User: The target is a DUF86 domain-containing protein, and the binder is a 67-residue minibinder. Where do they meet?

Target sequence: MDTTESILTSVKKLLGIDESYTHFDADLIMHINSVFSILGQMGVGPKKGFAISGADEKWSDFLEDDPGRLALVKSYMHLKVRLLFDLPTASSAVDAMNRQISEFEWRLFVAADNAAREGESQNG

Starting binder: NEMDIKQLIKYLIEIIALTKKLIKVLKRLASSSSSSSSSLEAEAEALIDEIGHLTRMATRIIRIILQ

Computed backbone of the complex, before any changes:
């Protein structure tokens, strides 16, 4: 995915929702923002927090200089929002998605912790 | 609501197309040997999952229209 792509539009695309169909946008924004809150608690993203209000916010607005971490963030966002917005009926599918989510949370936590330690070391 | 009906019709058309594809996969499964069936089973499972997703999306729109 392109780092200059709209966050809302990218989530809609993965859910099979046309960009021009806006009647799910309020619910999607609520779910997306709940995931950004979780990411903030994990130390991922701007220190002040991050939220979207529409289609204008881009992935580069959240994390500009770390394409590896941003790829993890996108994958995490898409899995979490899929579960929140469109929970599959098969329990095995939900279980697989939850396992992937746990793995991404671990990776994102470790990456955020390493970045914080790197910043402290560089001053010494 | 014109936007709602347009989107709903789009989902229904796609559900029909995927259902036709699923029928073809299931017919091949019914006639396949055990060595070739694992890829067909995976394809059928993916189609069933996508049809389910689109059906739930269509249901959301129907609820919006009927409010």
């Amino acid at each position: 995915m392109d780092t200059t792509e709209s966050i809302l539009t990218s989530v809609k695309k993965l859910l099979g929702i046309d960009e021009s169909y806006t009647h799910f946008d309020a619910d999607l924004i609520m779910h997306i923002n709940s995931v950004f809150s979780i990411l903030g608690q994990m130390g991922v993203g701007p220190k002040k927090g991050f939220a979207i209000s529409g289609a204008d916010e881009k992935w580069s607005d959240f994390l500009e200089d770390d394409p590896g971490r941003l790829a993890l963030v996108k994958s995490y966002m898409h899995l979490k929002v899929r579960l929140l917005f469109d929970l599959p009926t098969a329990s095995s599918a939900v279980d697989a998605m939850n396992r992937q989510i746990s793995e991404f949370e671990w990776r994102l936590f470790v990456a955020a912790d390493n970045a914080a330690r790197e910043g402290e070391s560089q001053n010494g | 609501n014109e936007m709602d009906i347009k989107q709903l019709i789009k989902y229904l058309i796609e559900i029909i197309a995927l259902t036709k594809k699923l029928i073809k996969v299931l017919k091949r499964l019914a006639s396949s040997s055990s060595s070739s069936s694992s890829s067909l089973e995976a394809e059928a499972e993916a189609l069933i999952d996508e049809i389910g997703h689109l059906t739930r999306m269509a249901t959301r729109i129907i609820r919006i229209i009927l409010q």

Reply: The site spans two stretches of target helix and loop, around Leu15 to Phe24 and Arg82 to Asp86. All structures and binding effects here are predictions from evaluating modelled interfaces, not measurements.

The binder's first helix lies along the target's Gly16, Asp18, Tyr21 and His23. Its second helix covers the target's hydrophobic Phe24 and Phe85 and reaches the charged Arg82 and Asp86.

User: What does Gln7Lys + His53Lys + Arg56Tyr do to the binder?

Reply: It ranks far worse than the start. Originally, binder Gln7 rests against target Asp18 and Tyr21, binder His53 hydrogen-bonds to the target's Leu15 backbone and Asp86, and binder Arg56 forms a salt bridge with that aspartate. The variant cannot be placed reliably, and no single edit can be blamed.

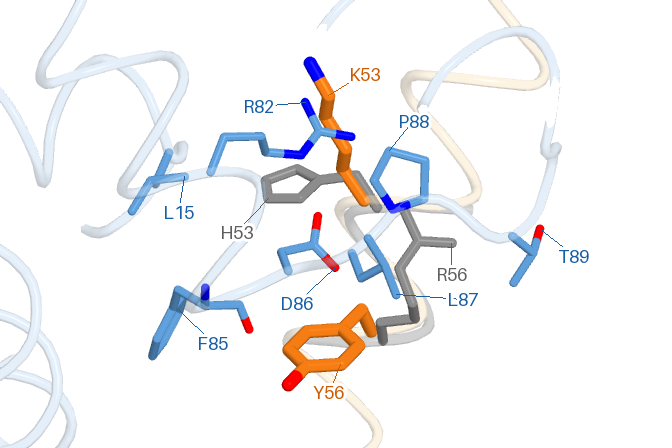
Arg56Tyr and His53Lys are overlaid on the earlier pose near target Leu15, Arg82 and Asp86, with old side chains gray, new ones orange and target residues blue. Each close-up shows one of several predicted models, with close polar atoms joined by dashes; a bond that most other predictions lack is treated as absent in the text.

User: How about Arg56Gly + Arg60Lys + Ile64Met?

Reply: This variant is predicted to impair binding. Before these second-helix edits, Arg60 pairs with target Asp27 and hydrogen-bonds to the target's Phe85 backbone, while Ile64 touches target Phe24. The new contacts are uncertain, but glycine cannot keep Arg56's salt bridge and may loosen the helix.

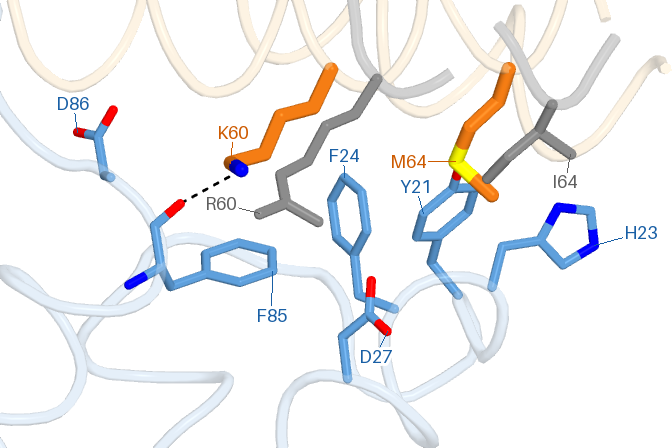
Arg60Lys and Ile64Met are shown near target Phe24, Asp27 and Phe85.

User: And Met3Leu + Lys10Leu + Arg56Gln + Arg60Tyr?

Reply: The calculation disfavors it, and gives no dependable binding geometry. The binder's Lys10, Arg56 and Arg60 form salt bridges with the target's Asp18, Asp86 and Asp27 respectively, so removing their charges plausibly spoils the match to an acidic surface.

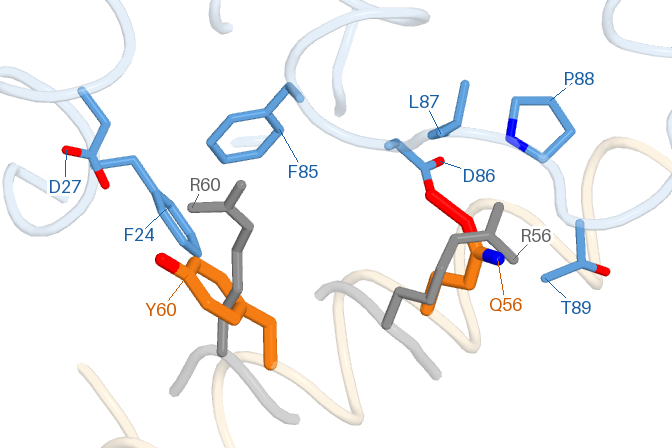
Arg56Gln and Arg60Tyr appear beside target Asp27, Phe85 and Asp86.

User: What happens with Tyr11Phe alone?

Reply: It is predicted to improve binding and becomes the best design so far. Without its hydroxyl, this first-helix ring loses a hydrogen bond to the target's Gly16 backbone but still lies against that residue. Binder Gln7 and Lys10 now bond to that backbone instead, and Gln7 shifts its packing from target Asp18 to Ile17. This seating may outweigh the loss of binder Lys10's salt bridge and binder Asp4's hydrogen bond to target His23.

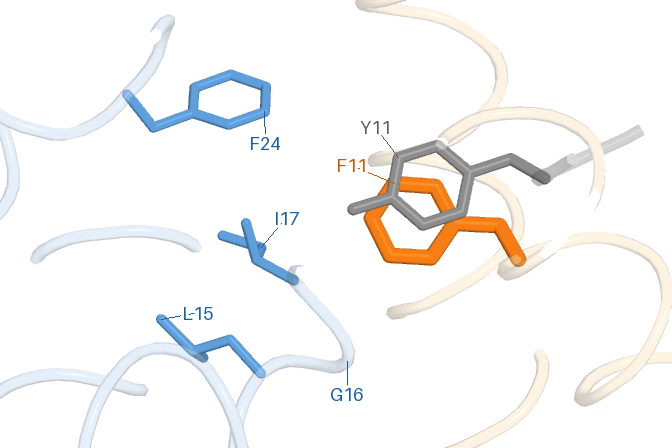
Tyr11Phe is shown with target Leu15, Gly16 and Ile17.

User: With Phe11 kept, what about Leu54Phe + Arg60His + Ile64Leu?

Reply: It is expected to be a weaker binder. On the second helix, Phe54 reaches target Gly16, and Leu64 keeps the contact with target His23. Binder His60 hydrogen-bonds to that histidine but gives up arginine's packing and backbone bond at target Phe85, perhaps because it is too short.

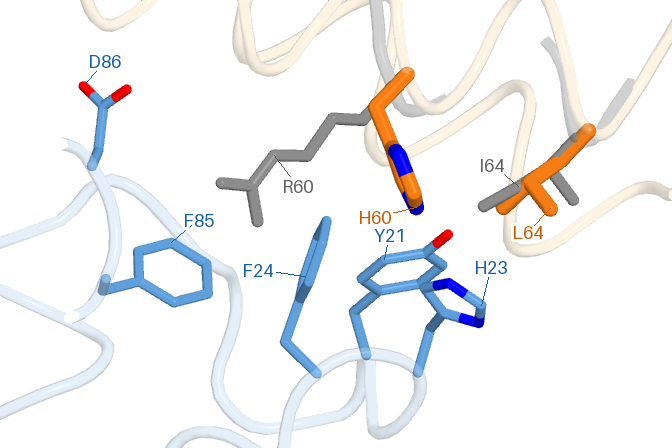
Arg60His and Ile64Leu are drawn with target His23, Phe24 and Phe85.

User: What does Arg28Lys do?

Reply: It ranks about the same and is not kept. Neither side chain at this first-helix position makes lasting contact with the target.

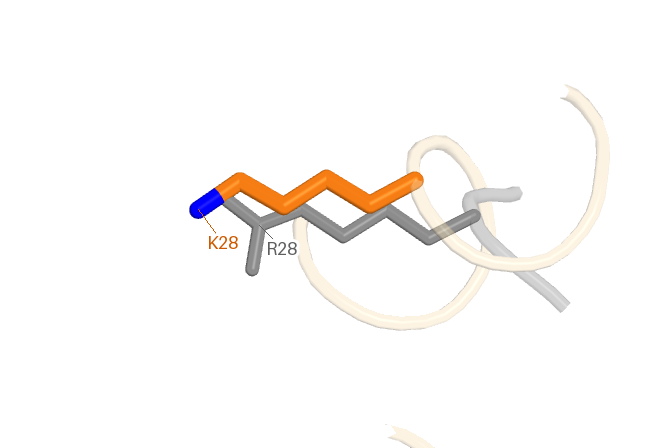
Arg28Lys is shown with no target residue close enough to draw.

User: And Arg56Glu?

Reply: The edit is expected to reduce affinity. Binder Arg56 sits near the target's like-charged Arg82 but pairs with its Asp86. Glutamate only packs against that aspartate, so the lost salt bridge probably matters more than any relief from the nearby positive charge.

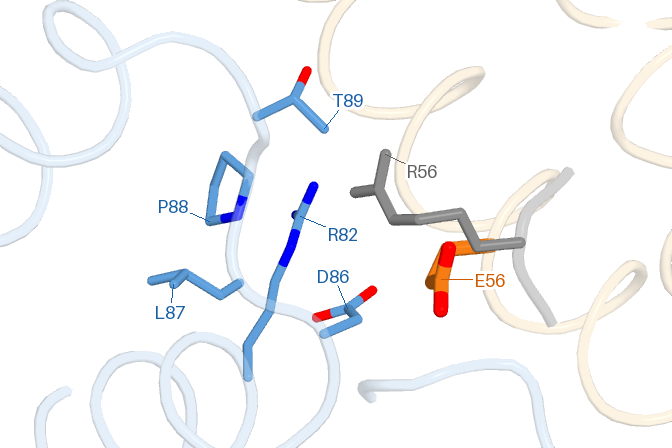
Arg56Glu appears with target Arg82 and Asp86.

User: How does Met3Trp + Asp4Trp + Glu50Ile + His53Glu fare?

Reply: It is strongly disfavored by the calculation, with no trustworthy placement. The edits replace binder Asp4, which hydrogen-bonds to target Tyr21, and binder Glu50, which pairs with target Arg82. They also put an acid where binder His53 meets target Asp86. Lost polar contacts, repulsion and tryptophan bulk could all contribute.

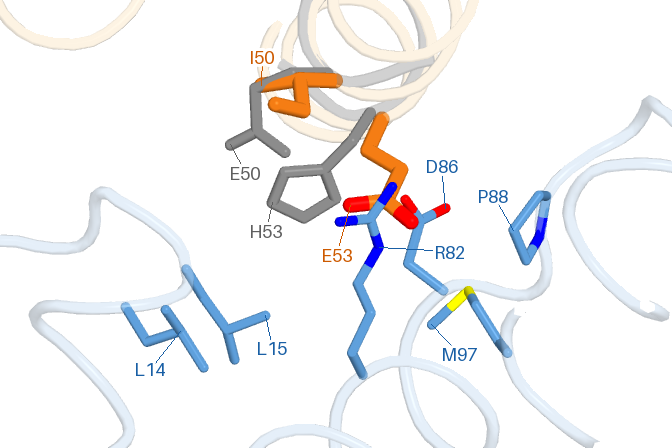
His53Glu and Glu50Ile are overlaid on the earlier pose near target Leu15, Arg82 and Asp86.

User: What about Asp4Phe + Glu50Tyr + Arg60Tyr + Ile64Met?

Reply: It is expected to be a much weaker binder. Aromatic rings replace the polar partners of the target's Tyr21, Arg82 and Phe85 backbone. They may be unable to reproduce those bonds, though the modelled complex is too uncertain to tell.

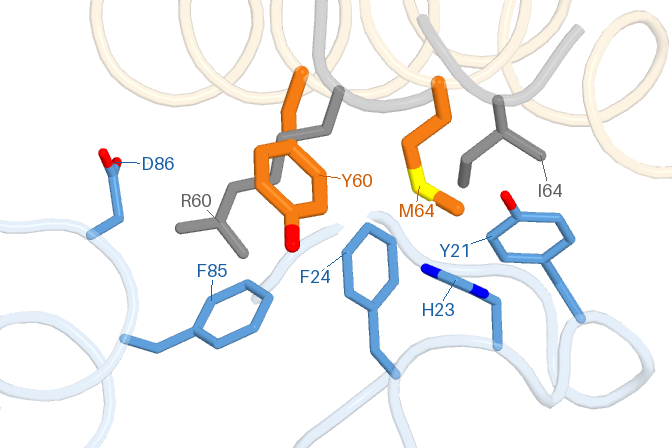
Arg60Tyr and Ile64Met are shown near target His23, Phe24 and Phe85.

User: And Arg56Met by itself?

Reply: It ranks worse. Methionine touches target Asp86 without a salt bridge. Elsewhere, binder Asp49 gains a backbone hydrogen bond to target Arg82, while binder Lys10 stops packing against target Asp18. Since neutral and negative replacements both fall short, the positive charge at position 56 seems useful.

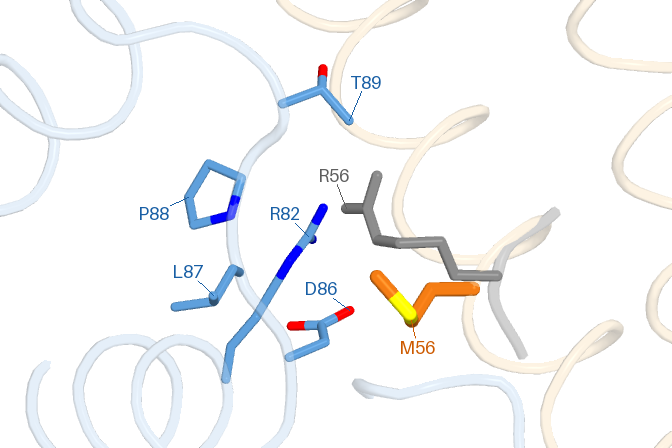
Arg56Met is drawn beside target Arg82 and Asp86.

User: What comes of Met3Glu + Arg28Lys + Ser31Lys?

Reply: These first-helix edits are predicted to impair binding. Binder Met3 rests on target Ser20, whereas Glu3 only grazes target Tyr21, and the other edited positions make no steady contact. Binder Lys10 trades its bond to target Gly16 for a salt bridge with target Asp18. These small shifts do not clearly explain the result.

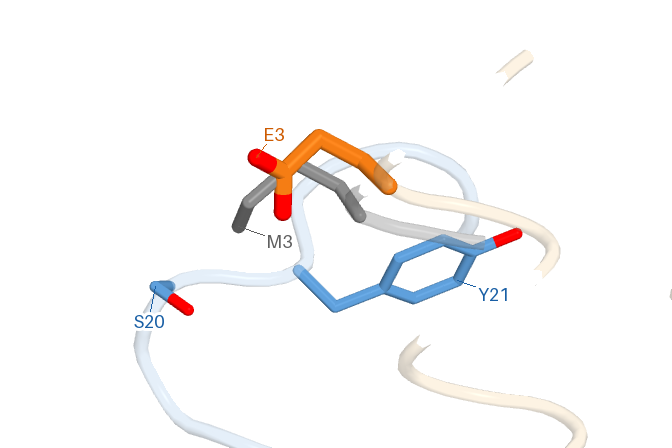
Met3Glu appears near target Ser20 and Tyr21.

User: How about Lys10Arg + Arg56Asn + Ile61Ser?

Reply: This variant is disfavored by the calculation. Binder Arg10 gains a salt bridge with target Asp18, but Asn56 offers target Asp86 a hydrogen bond in place of a charge pair. Binder Ser61 also loses isoleucine's packing against target Tyr21 and Phe24, probably leaving those rings less covered.

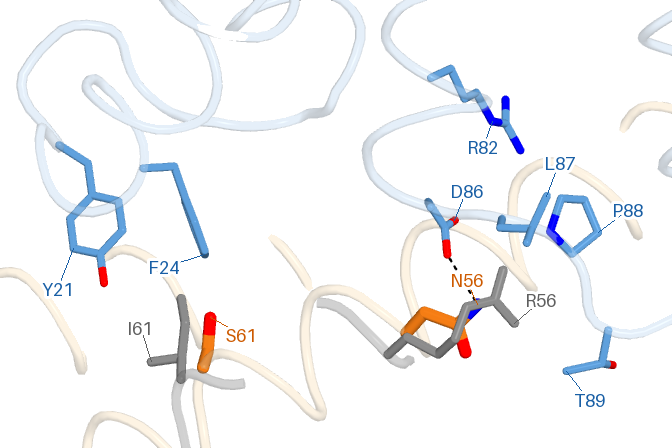
Arg56Asn and Ile61Ser are shown with target Tyr21, Phe24 and Asp86.

User: And Met3Ser + Lys10Arg + Ile61Met?

Reply: It is expected to enhance affinity and becomes the best design so far. Binder Arg10 again pairs with target Asp18, while Met61 preserves the packing against target Tyr21 and Phe24, and Ser3 only brushes that tyrosine. Binder Ile64 also reaches target Phe24, and binder Asp49 adds a backbone hydrogen bond to target Arg82. A salt bridge added with hydrophobic cover intact may explain the gain, but no edit is isolated.

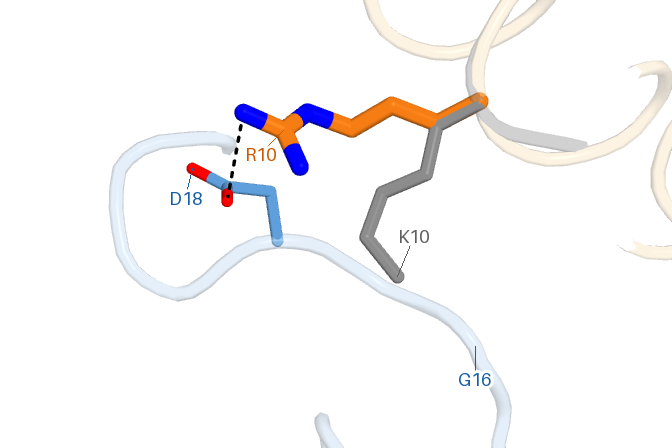
Lys10Arg is drawn with target Gly16 and Asp18.

User: Carrying those three forward, what does Ser36Glu do?

Reply: Predicted binding is essentially unchanged, so serine stays. Neither residue at this second-helix position steadily engages the target.

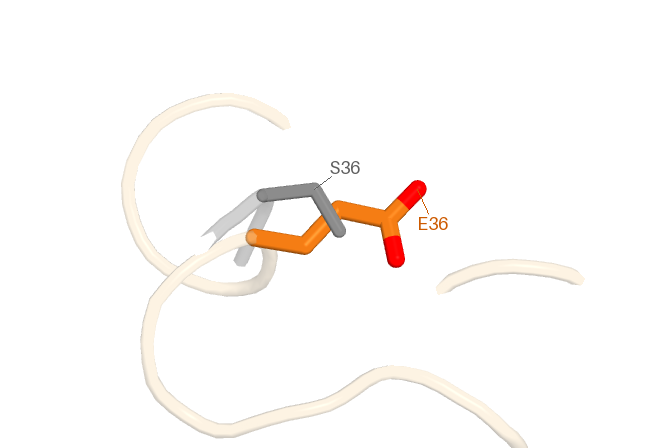
Ser36Glu is shown with the old binder overlaid on the new pose and no target residue near enough to draw.

User: What about Gln7Asn?

Reply: It ranks far worse. Binder Gln7 hydrogen-bonds to the backbone of target Gly16 and Asp18 while lying against target Ile17 and Tyr21. Asparagine has the same amide on a chain one carbon shorter, which suggests that reach matters, although its own contacts cannot be assigned with confidence.

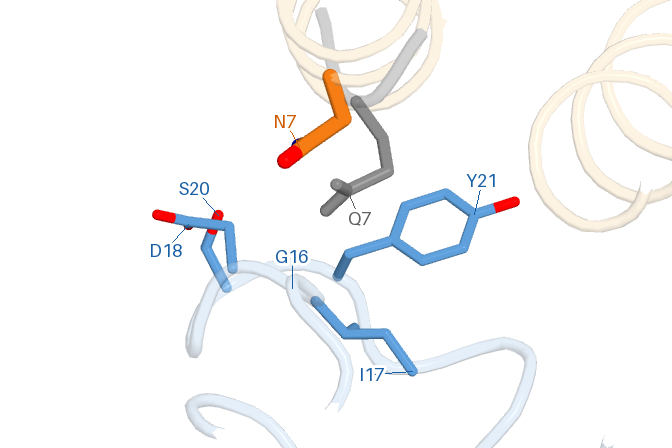
Gln7Asn appears beside target Gly16, Ile17, Asp18 and Tyr21.

User: And Ser3Glu + Phe11Tyr + His53Arg + Ile64Gln?

Reply: The set is predicted to impair binding severely, and no reliable arrangement emerges. Arginine may not fit where binder His53 bonds to target Leu15, Arg82 and Asp86, and glutamine is a more polar partner for target His23 and Phe24 than isoleucine. The variant also undoes the favored Tyr11Phe edit.

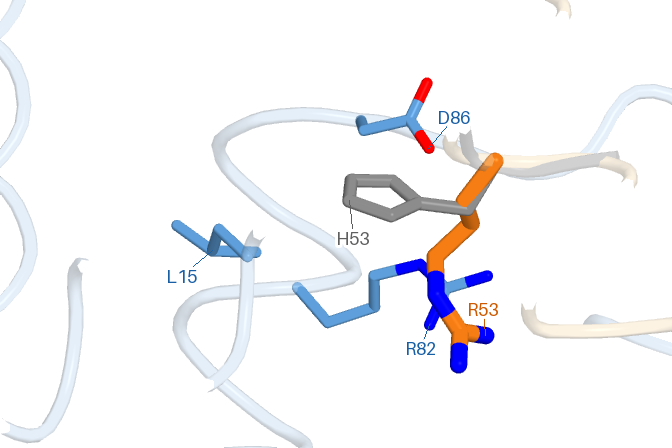
His53Arg is overlaid on the earlier pose among target Leu15, Arg82 and Asp86.

User: How does Ser37Ala + Ala46Ser + Leu54Ala + Arg63Glu fare?

Reply: It is favored by the calculation and becomes the best design so far. Of these second-helix residues, only Leu54 even grazes the target, at Leu15 and Gly16, and none of the replacements makes steady contact. Binder Arg10 gains a hydrogen bond to the target's Gly16 backbone. Meanwhile, binder Phe11 leaves target Ile17, and binder Asp49 and His53 lose hydrogen bonds to target Arg82. The contacts do not readily explain the improvement.

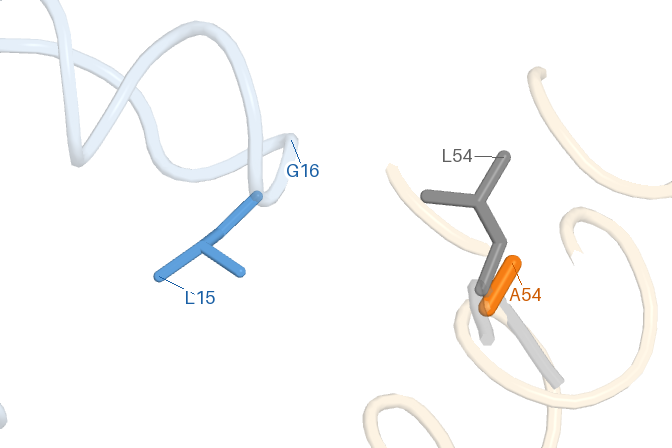
Leu54Ala is shown near target Leu15 and Gly16.

User: From there, what about His53Gln + Arg56Ile + Met61Leu + Ile64Phe?

Reply: It is expected to reduce affinity sharply. Binder Gln53 hydrogen-bonds to target Arg82 but lacks histidine's bonds to the target's Leu15 backbone and Asp86, and Ile56 cannot form the salt bridge. Binder Leu61 and Phe64 both lose contact with target Phe24. New packing on target Ile17 by binder Phe11 and Met57 apparently does not compensate.

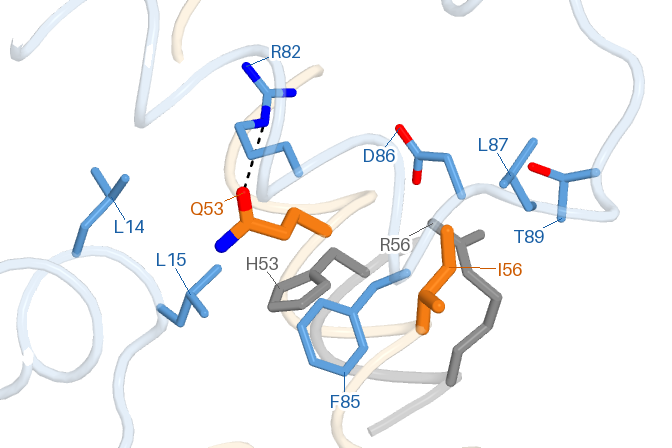
His53Gln and Arg56Ile are drawn with target Leu15, Arg82 and Asp86.

User: And Gln7Arg?

Reply: The calculation strongly disfavors it and leaves its placement unresolved. Glutamine's backbone bonds to target Gly16 and Asp18 are again at stake. With both shorter asparagine and longer, charged arginine ranking far worse, this loop appears to prefer an amide at just glutamine's reach.

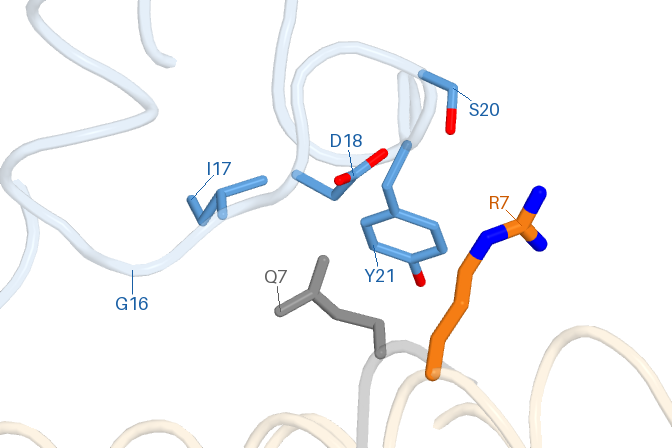
Gln7Arg is overlaid on the earlier pose near target Gly16, Ile17, Asp18 and Tyr21.

User: Which design is best overall?

Reply: The one carrying Met3Ser + Lys10Arg + Tyr11Phe + Ser37Ala + Ala46Ser + Leu54Ala + Ile61Met + Arg63Glu. It ranks far better than the start, and its interface is predicted with confidence.

Final binder: NESDIKQLIRFLIEIIALTKKLIKVLKRLASSSSSSASSLEAEAESLIDEIGHATRMATRMIEIILQ

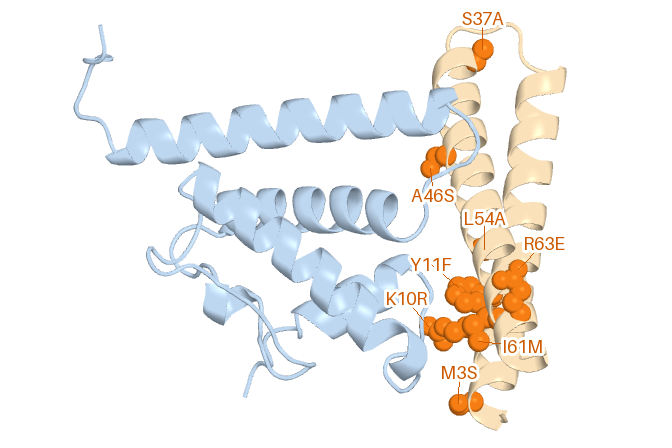
The final complex shows the target in pale blue, the binder in pale orange and side chains that differ from the start as orange spheres.

User: So what does this target want from a binder?

Reply: On the binder's first helix, the predictions favor Gln7 for bonding to the target's loop backbone and the hydroxyl-free Phe11 against target Gly16. Single edits support both. Alongside them, binder Asp4 hydrogen-bonds to target Tyr21, and binder Arg10 pairs with target Asp18.

On the second helix, they favor a positive Arg56 for target Asp86, also supported by single edits, and His53 to link that aspartate with the target's Leu15 backbone. Binder Arg60 reaches the target's Phe85 backbone, and hydrophobic Met61 and Ile64 cover the target's Tyr21, His23 and Phe24, though evidence for these and His53 comes only from combined edits. Binder Asp49 pairs with target Arg82, and binder Met57 lies on target Phe24 and Phe85, but neither is varied.

The predictions argue against changing the length of binder Gln7, removing the positive charge at position 56, or combining edits that replace His53, swap polar partners for bulky rings or uncover the target's aromatic patch.